Client: The target is the murein DD-endopeptidase MepS from Gammaproteobacteria. Its sequence is: MQWVVKHHHWQASQDEFENLVRNVDVKSRIMDQYADWKGVRYRLGGSTKKGIDCSGFVQRTFREQFGLELPRSTYEQQEMGKSVSRSNLRTGDLVLFRAGSTGRHVGIYIGNNQFVHASTSSGVIISSMNEPYWKKRYNEARRVLSRS

The starting design, a 94-residue minibinder, is: QEKKKEEREERREKMLKSIRKLLRSVEKLVEAAEKGGDKDEAVKEMAANMSNNAKQLLKIVDHSDDTFSIEEIALMIKKLMELLEFVEEIIESQ

Backbone model:
Amino acid sequence: MQWVVKHHHWQASQDEFENLVRNVDVKSRIMDQYADWKGVRYRLGGSTKKGIDCSGFVQRTFREQFGLELPRSTYEQQEMGKSVSRSNLRTGDLVLFRAGSTGRHVGIYIGNNQFVHASTSSGVIISSMNEPYWKKRYNEARRVLSRS
Amino acid sequence: QEKKKEEREERREKMLKSIRKLLRSVEKLVEAAEKGGDKDEAVKEMAANMSNNAKQLLKIVDHSDDTFSIEEIALMIKKLMELLEFVEEIIESQ
């Protein structure tokens, strides 16, 4: 096999490996945030351990774990980054649902159809996108993390 | 529940052992690449990337608890072995 062809195959495989490493690193950081915040009750407009809402949890997670400042409201967050199809979801993507008092609810995808969010009924938890309630209400996804 | 925990830890230790073996193979690869001289600079870079890849994977598995998917880690090990094979073939063909 010619050197140029081998080098192209190497580069593609190295890129795949780097993507796998980044996906695991992103999930690890989100899970660290979850461990710190799990069970914190929901409070509309809240941003502290005394109570936090869905977009507040997303904002704090991205600021604290990734150094990325996202807007405060779910309405603004759904405009960030680029649109991602359900089939192309990656760990760290924002998943948006038609739910909650404002009509919009946001969480953070962590793979295997699971997401971390501040639930109105349960506080900060992991939920499944395959549960009927969330499946019926799924709206869109936004990718706010870049490779760089 | 406790059986699942023991099986997971046993599998994690087996993965760590495999990754450490891979790291030793990569170190030999780096030594071989250094003997190639200037005309093998791309090979030296590949070997250095392999060393970094193996160290990153070791950190992930060593630092992991119940939050990492074993399947994802197994896929990373498989990809690292494929990359190692490519570089070994290139070095042997020179």
């Amino acid at each position: 096999m010619q050197w140029v062809v081998k080098h192209h195959h190497w580069q593609a495989s190295q890129d795949e490996f780097e993507n796998l490493v980044r996906n695991v690193d992103v999930k690890s950081r989100i899970m660290d945030q979850y461990a710190d915040w799990k069970g914190v009750r929901y409070r509309l407009g809240g941003s502290t351990k005394k109570g936090i809402d869905c977009s507040g949890f997303v904002q704090r997670t991205f600021r604290e774990q990734f150094g990325l400042e996202l807007p405060r409201s779910t309405y603004e967050q759904q405009e960030m980054g680029k649109s991602v199809s359900r089939s192309n979801l990656r760990t760290g993507d924002l998943v948006l649902f038609r739910a909650g008092s404002t009509g919009r609810h946001v969480g953070i995808y962590i793979g295997n159809n699971q997401f971390v969010h501040a639930s109105t009924s349960s506080g900060v938890i992991i939920s499944s996108m395959n549960e009927p309630y969330w499946k019926k209400r799924y709206n869109e996804a936004r990718r706010v993390l870049s490779r760089s | 529940q406790e059986k699942k925990k023991e099986e997971r830890e046993e599998r994690r230790e087996k993965m760590l052992k495999s990754i450490r073996k891979l790291l030793r193979s990569v170190e030999k690869l780096v030594e071989a690449a250094e003997k190639g001289g200037d005309k093998d600079e791309a090979v030296k870079e590949m070997a250095a990337n392999m060393s970094n890849n193996a160290k990153q994977l070791l950190k992930i598995v060593d630092h992991s608890d119940d939050t990492f998917s074993i399947e994802e880690i197994a896929l990373m090990i498989k990809k690292l072995m494929e990359l190692l094979e490519f570089v070994e073939e290139i070095i042997e063909s020179q």

Where does it sit?

Consultant: Its second and third helices and their connecting loop lie along the target's helical N-terminal stretch, roughly Trp3 to Asp32. All structures and binding effects here come from computation rather than measurement.

Client: What about M76L? The binder's Met76, in helix 3, touches the target's Phe17, Leu20, Val21 and Val24.

Consultant: This is computed to be favorable and becomes the working design. Leucine keeps all four partners and, being less flexible, may settle into this hydrophobic patch at less cost.

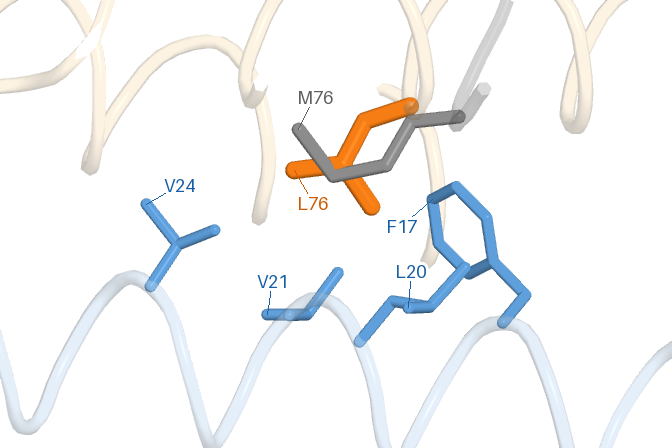
M76L beside the target's Phe17, Leu20, Val21 and Val24, with the old side chain gray, the new one orange and target residues blue. Only one of the repeated predictions is pictured each time, with dashes for its possible hydrogen bonds; some don't hold up in repeat predictions, and the text doesn't count them.

Client: And D62A, at a helix 2 position with no lasting target contact?

Consultant: The computed effect is neutral, so Asp62 stays. Alanine makes no steady contact either.

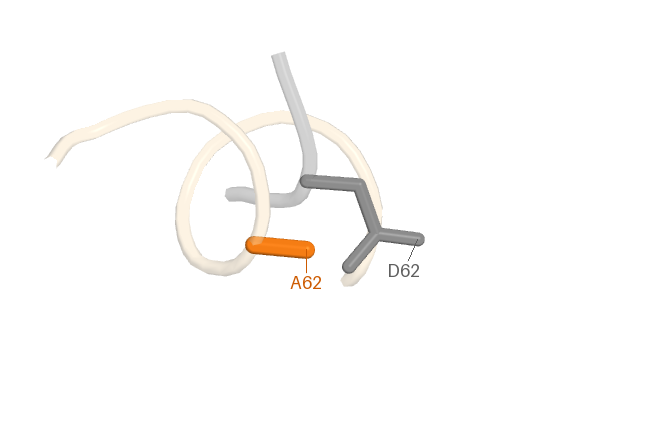
D62A, with no target residue near enough to be drawn.

Client: S64D changes a loop serine that also lacks a steady partner.

Consultant: It is computed to be unfavorable and is dropped. Aspartate finds no partner, so the contacts give no explanation, though its charge might be repelled by the target's nearby Asp32.

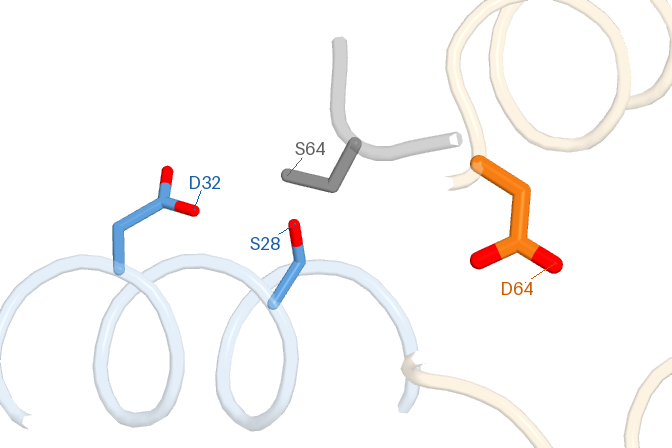
S64D near the target's Ser28 and Asp32.

Client: What about D40Y with M46F? The binder's Asp40 grazes the target's Trp3, while Met46, in helix 2, rests against Trp3, His7 and Trp10.

Consultant: The pair is computed to be strongly unfavorable, with no reliable placement of the binder. Phenylalanine may be too rigid among those rings, but the two substitutions can't be separated.

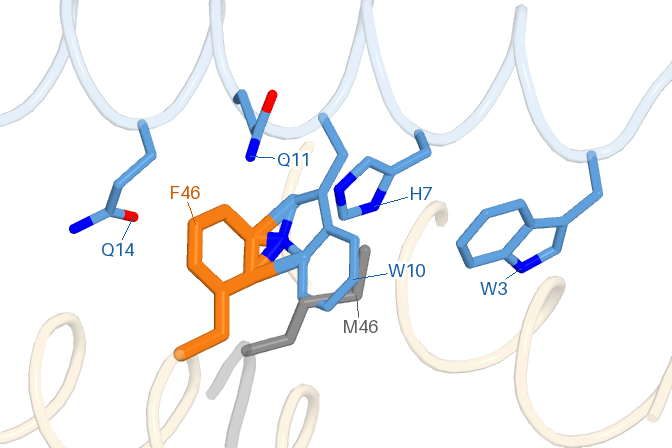
M46F near the target's Trp3, His7 and Trp10.

Client: L75P alters helix 3, where Leu75 has no consistent target contact in the working design.

Consultant: Proline is computed to be favorable, and we keep it. It only brushes the target's Leu20, while the binder's Phe68 and Glu72 gain the target's Lys27 and Leu76 loses Val24. Proline usually disturbs helices, so a local adjustment may bring those neighbors into play.

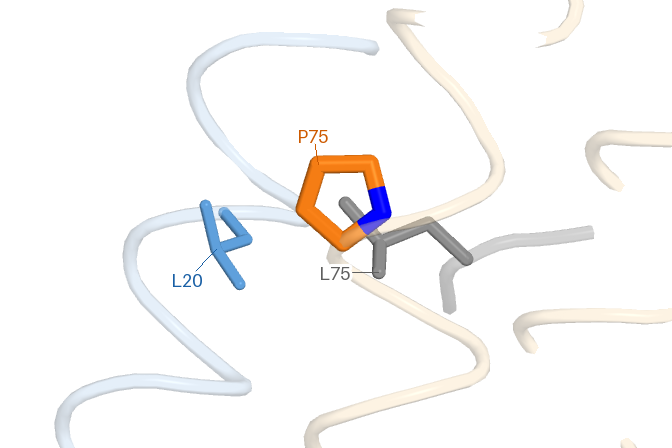
L75P beside the target's Leu20.

Client: How about N53S with L83F? The binder's Asn53 hydrogen-bonds to the target's Gln14 and touches Phe17; Leu83 lies against Trp10, Ser13, Gln14 and Phe17.

Consultant: Together they are computed to be unfavorable, and neither is kept. Ser53 retains only the target's Phe17, and Phe83 only Trp10. Either loss could matter.

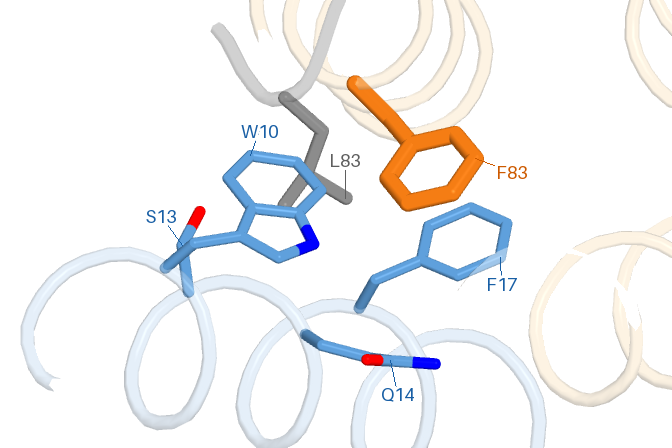
L83F, in the variant with N53S, near the target's Trp10, Ser13, Gln14 and Phe17.

Client: And L83F alone, replacing the leucine that meets those four target residues?

Consultant: That too is computed to be unfavorable. Phenylalanine reaches all four, but the binder's Lys79 loses its packing against the target's Glu16, and Phe86 loses His9. The larger ring probably disturbs the seating of helix 3.

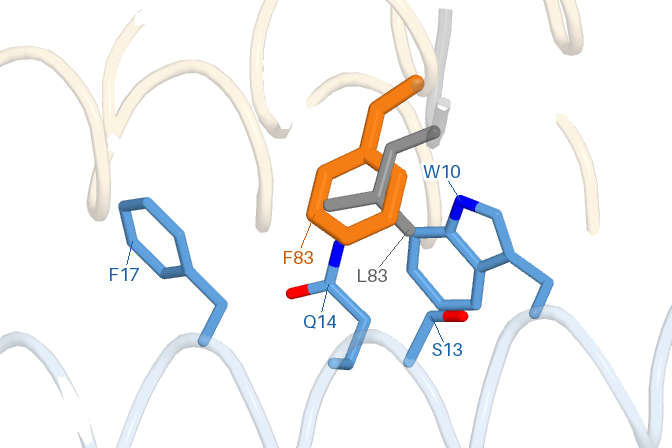
L83F among the target's Trp10, Ser13, Gln14 and Phe17.

Client: T67F is in the loop, where the binder's Thr67 makes a backbone hydrogen bond to the target's Lys27 and touches Met31.

Consultant: It is computed to make little difference, so threonine stays. The ring lies against the target's Met31 and Asp32, perhaps offsetting the lost hydrogen bond.

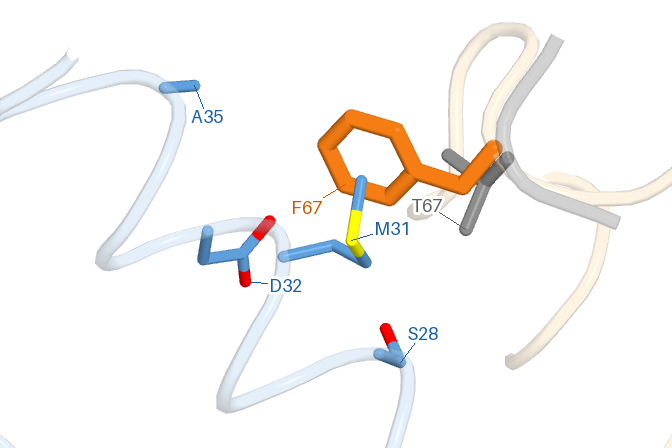
T67F near the target's Ser28, Met31, Asp32 and Ala35.

Client: What does A42G do? The binder's Ala42 rests against the target's Trp3.

Consultant: The prediction is neutral, and alanine remains. Glycine hardly reaches that tryptophan, but the binder's Val43 picks up the contact and may compensate.

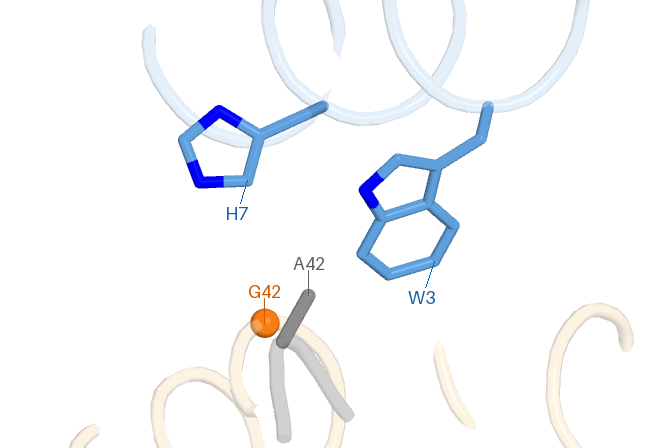
A42G near the target's Trp3 and His7.

Client: I90V shortens a helix 3 side chain that also touches the target's Trp3.

Consultant: No real change is computed, so Ile90 stays. Valine still reaches the ring, suggesting the extra carbon adds little.

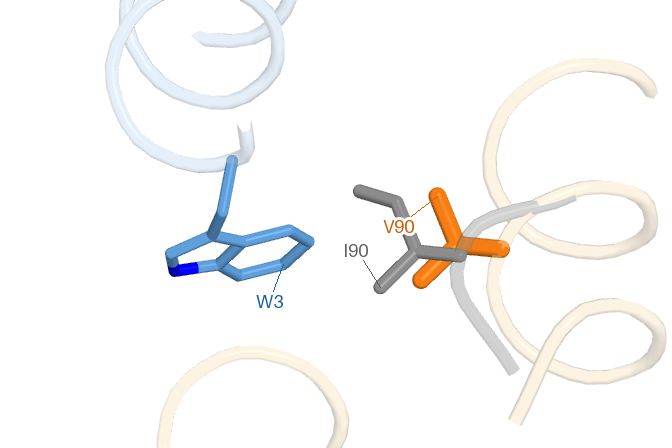
I90V beside the target's Trp3.

Client: What about M46N? The binder's Met46 now sits against the target's His7 and Trp10.

Consultant: Asparagine is computed to be highly unfavorable, leaving no trustworthy model of the complex. A short polar amide probably can't cover those rings as a long, flexible, nonpolar chain does.

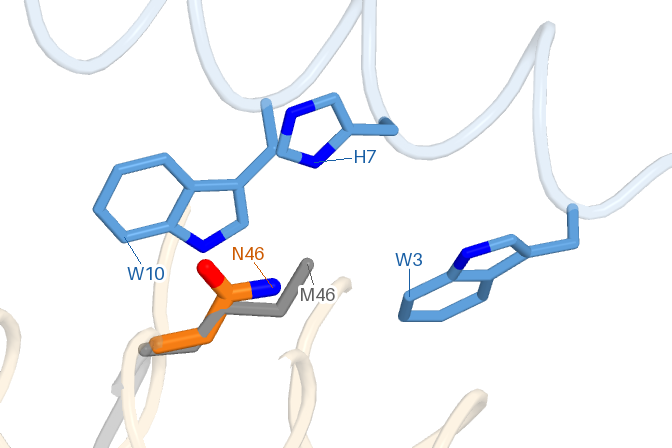
M46N near the target's Trp3, His7 and Trp10.

Client: T67I replaces the loop threonine that meets the target's Lys27 and Met31.

Consultant: The computed result is about level, and it isn't kept. Isoleucine holds only the target's Met31; this position seems tolerant.

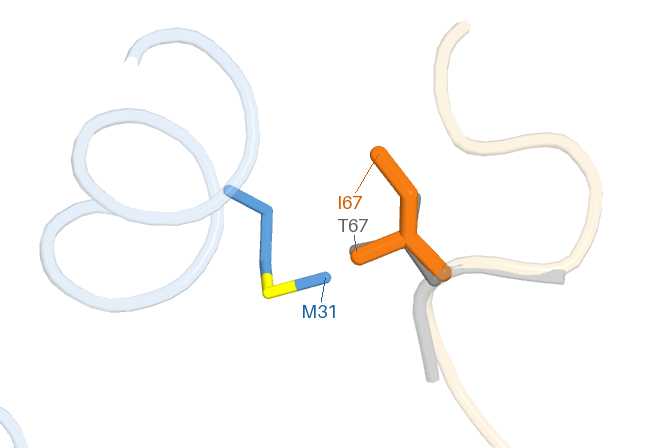
T67I beside the target's Met31.

Client: And N49L? The binder's Asn49, in helix 2, touches the target's Trp10.

Consultant: That is computed to be neutral, leaving the working design unchanged. Leucine adds the target's Gln14, but the binder's Leu80 loses Phe17 and Phe86 loses His9, so the changes may cancel.

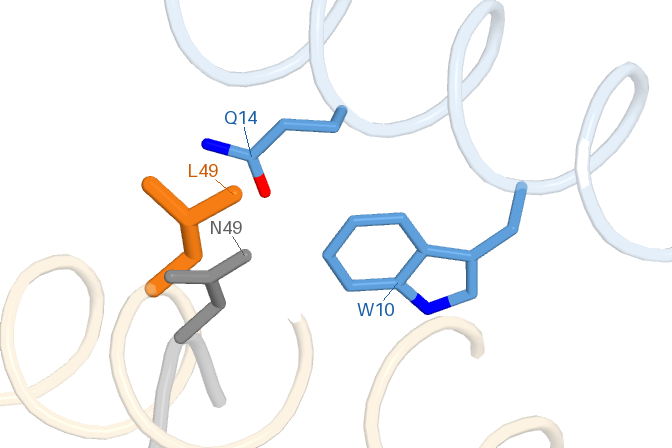
N49L beside the target's Trp10 and Gln14.

Client: What about N49R with N53S? The binder's Asn49 meets the target's Trp10, and Asn53 meets Gln14 and Phe17.

Consultant: This pair is computed to be strongly favorable and becomes the working design. Arg49 lies along the target's Trp10 and Gln14, makes a backbone hydrogen bond with Gln14, and forms salt bridges with Asp15 and Glu18. Ser53 preserves asparagine's contacts, including its hydrogen bond. Farther along, the binder's Leu57, Ile60 and His63 gain the target's Phe17, Asp25 and Asp32, respectively. A long cation reaching two acids is a plausible reason, but neither substitution appears alone, so they share the credit.

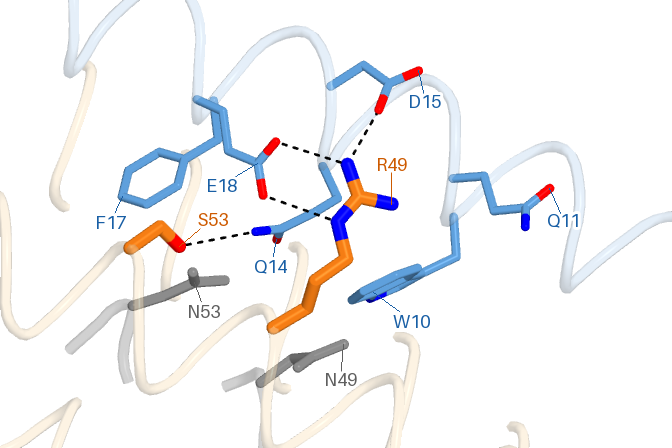
N49R and N53S near the target's Trp10, Gln14, Asp15, Phe17 and Glu18.

Client: How does M50S with L83F fare? Both of those binder residues touch the target's Trp10, and Leu83 also meets Ser13, Gln14 and Phe17.

Consultant: The computed effect is very unfavorable. Ser50 hydrogen-bonds to the target's Trp10 and Gln14, Phe83 keeps only those two partners, and the binder's Arg49 leaves Trp10. Hydrogen bonds may be a poor exchange for nonpolar cover, though L83F carries its own penalty.

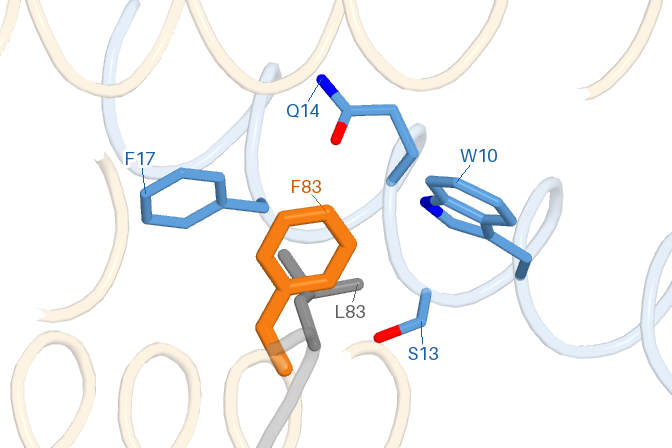
L83F, in the variant with M50S, near the target's Trp10, Ser13, Gln14 and Phe17.

Client: And T67F with F86K? The binder's Thr67 touches the target's Lys27 and Met31; Phe86 lies against Lys6, His9 and Trp10.

Consultant: They are computed to be severely unfavorable, and no dependable bound arrangement emerges. T67F was neutral in an earlier working design, so suspicion falls on F86K, which removes aromatic packing and puts a positive charge near the target's Lys6.

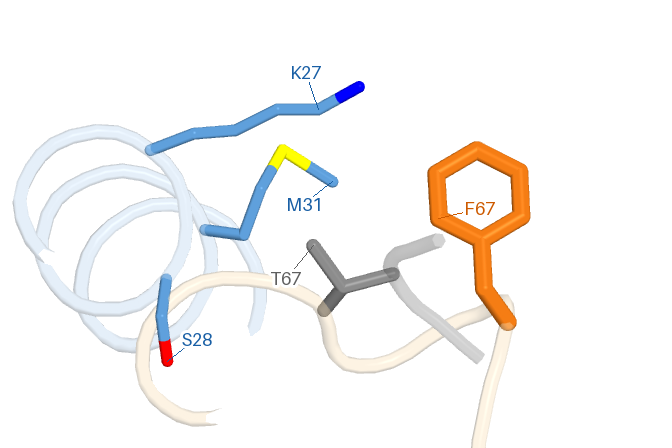
T67F, laid onto the earlier design's pose, near the target's Lys27, Ser28 and Met31.

Client: What of F68L with L83F? The binder's Phe68 spans the target's Val24, Lys27 and Ser28, and Leu83 meets Trp10, Ser13, Gln14 and Phe17.

Consultant: This variant is computed to be markedly unfavorable. Leu68 holds only the target's Val24, and Phe83 only Trp10 and Gln14. The smaller loop residue may add to the cost of L83F, but its share is uncertain.

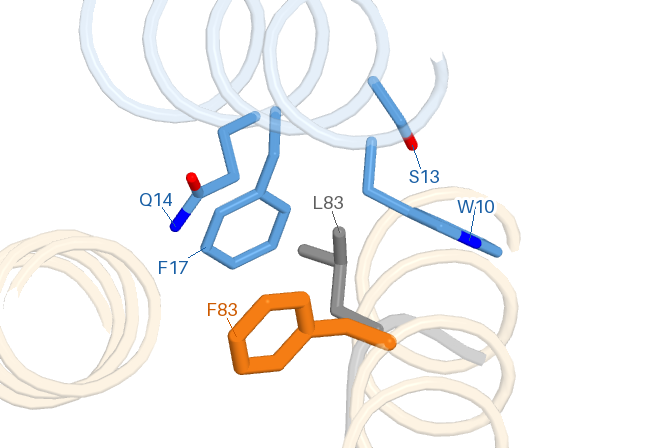
L83F, in the variant with F68L, near the target's Trp10, Ser13, Gln14 and Phe17.

Client: Which design comes out best?

Consultant: The one carrying M76L, L75P, N49R and N53S. It is computed to be far more favorable than the start, with a confidently modelled interface.

Its sequence is: QEKKKEEREERREKMLKSIRKLLRSVEKLVEAAEKGGDKDEAVKEMAARMSNSAKQLLKIVDHSDDTFSIEEIAPLIKKLMELLEFVEEIIESQ

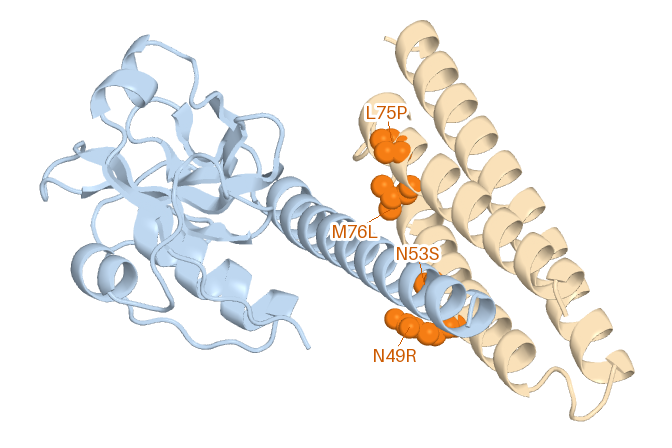
The final complex, with the target pale blue, the binder pale orange and side chains that differ from the start as orange spheres.

Client: So what does this target want from a binder?

Consultant: The predictions favor nonpolar cover along its helical face. The binder's Met46, Met50, Leu83, Phe86 and Val87 surround the target's Trp10, while leucine at binder position 76 suits the patch from Phe17 to Val24. Beside that strip, they favor the binder's Arg49, reaching the target's Asp15 and Glu18, together with a small hydrogen-bonding Ser53. Proline is favored at binder position 75, and Phe68 is worth keeping in the loop, while positions 42, 62, 67 and 90 tolerate the substitutions tried.

In the binder, the predictions argue against asparagine at 46, aspartate at 64 and phenylalanine at 83. Less certainly, since these come only in pairs, they discourage tyrosine at 40, phenylalanine at 46, serine at 50, leucine at 68 and lysine at 86.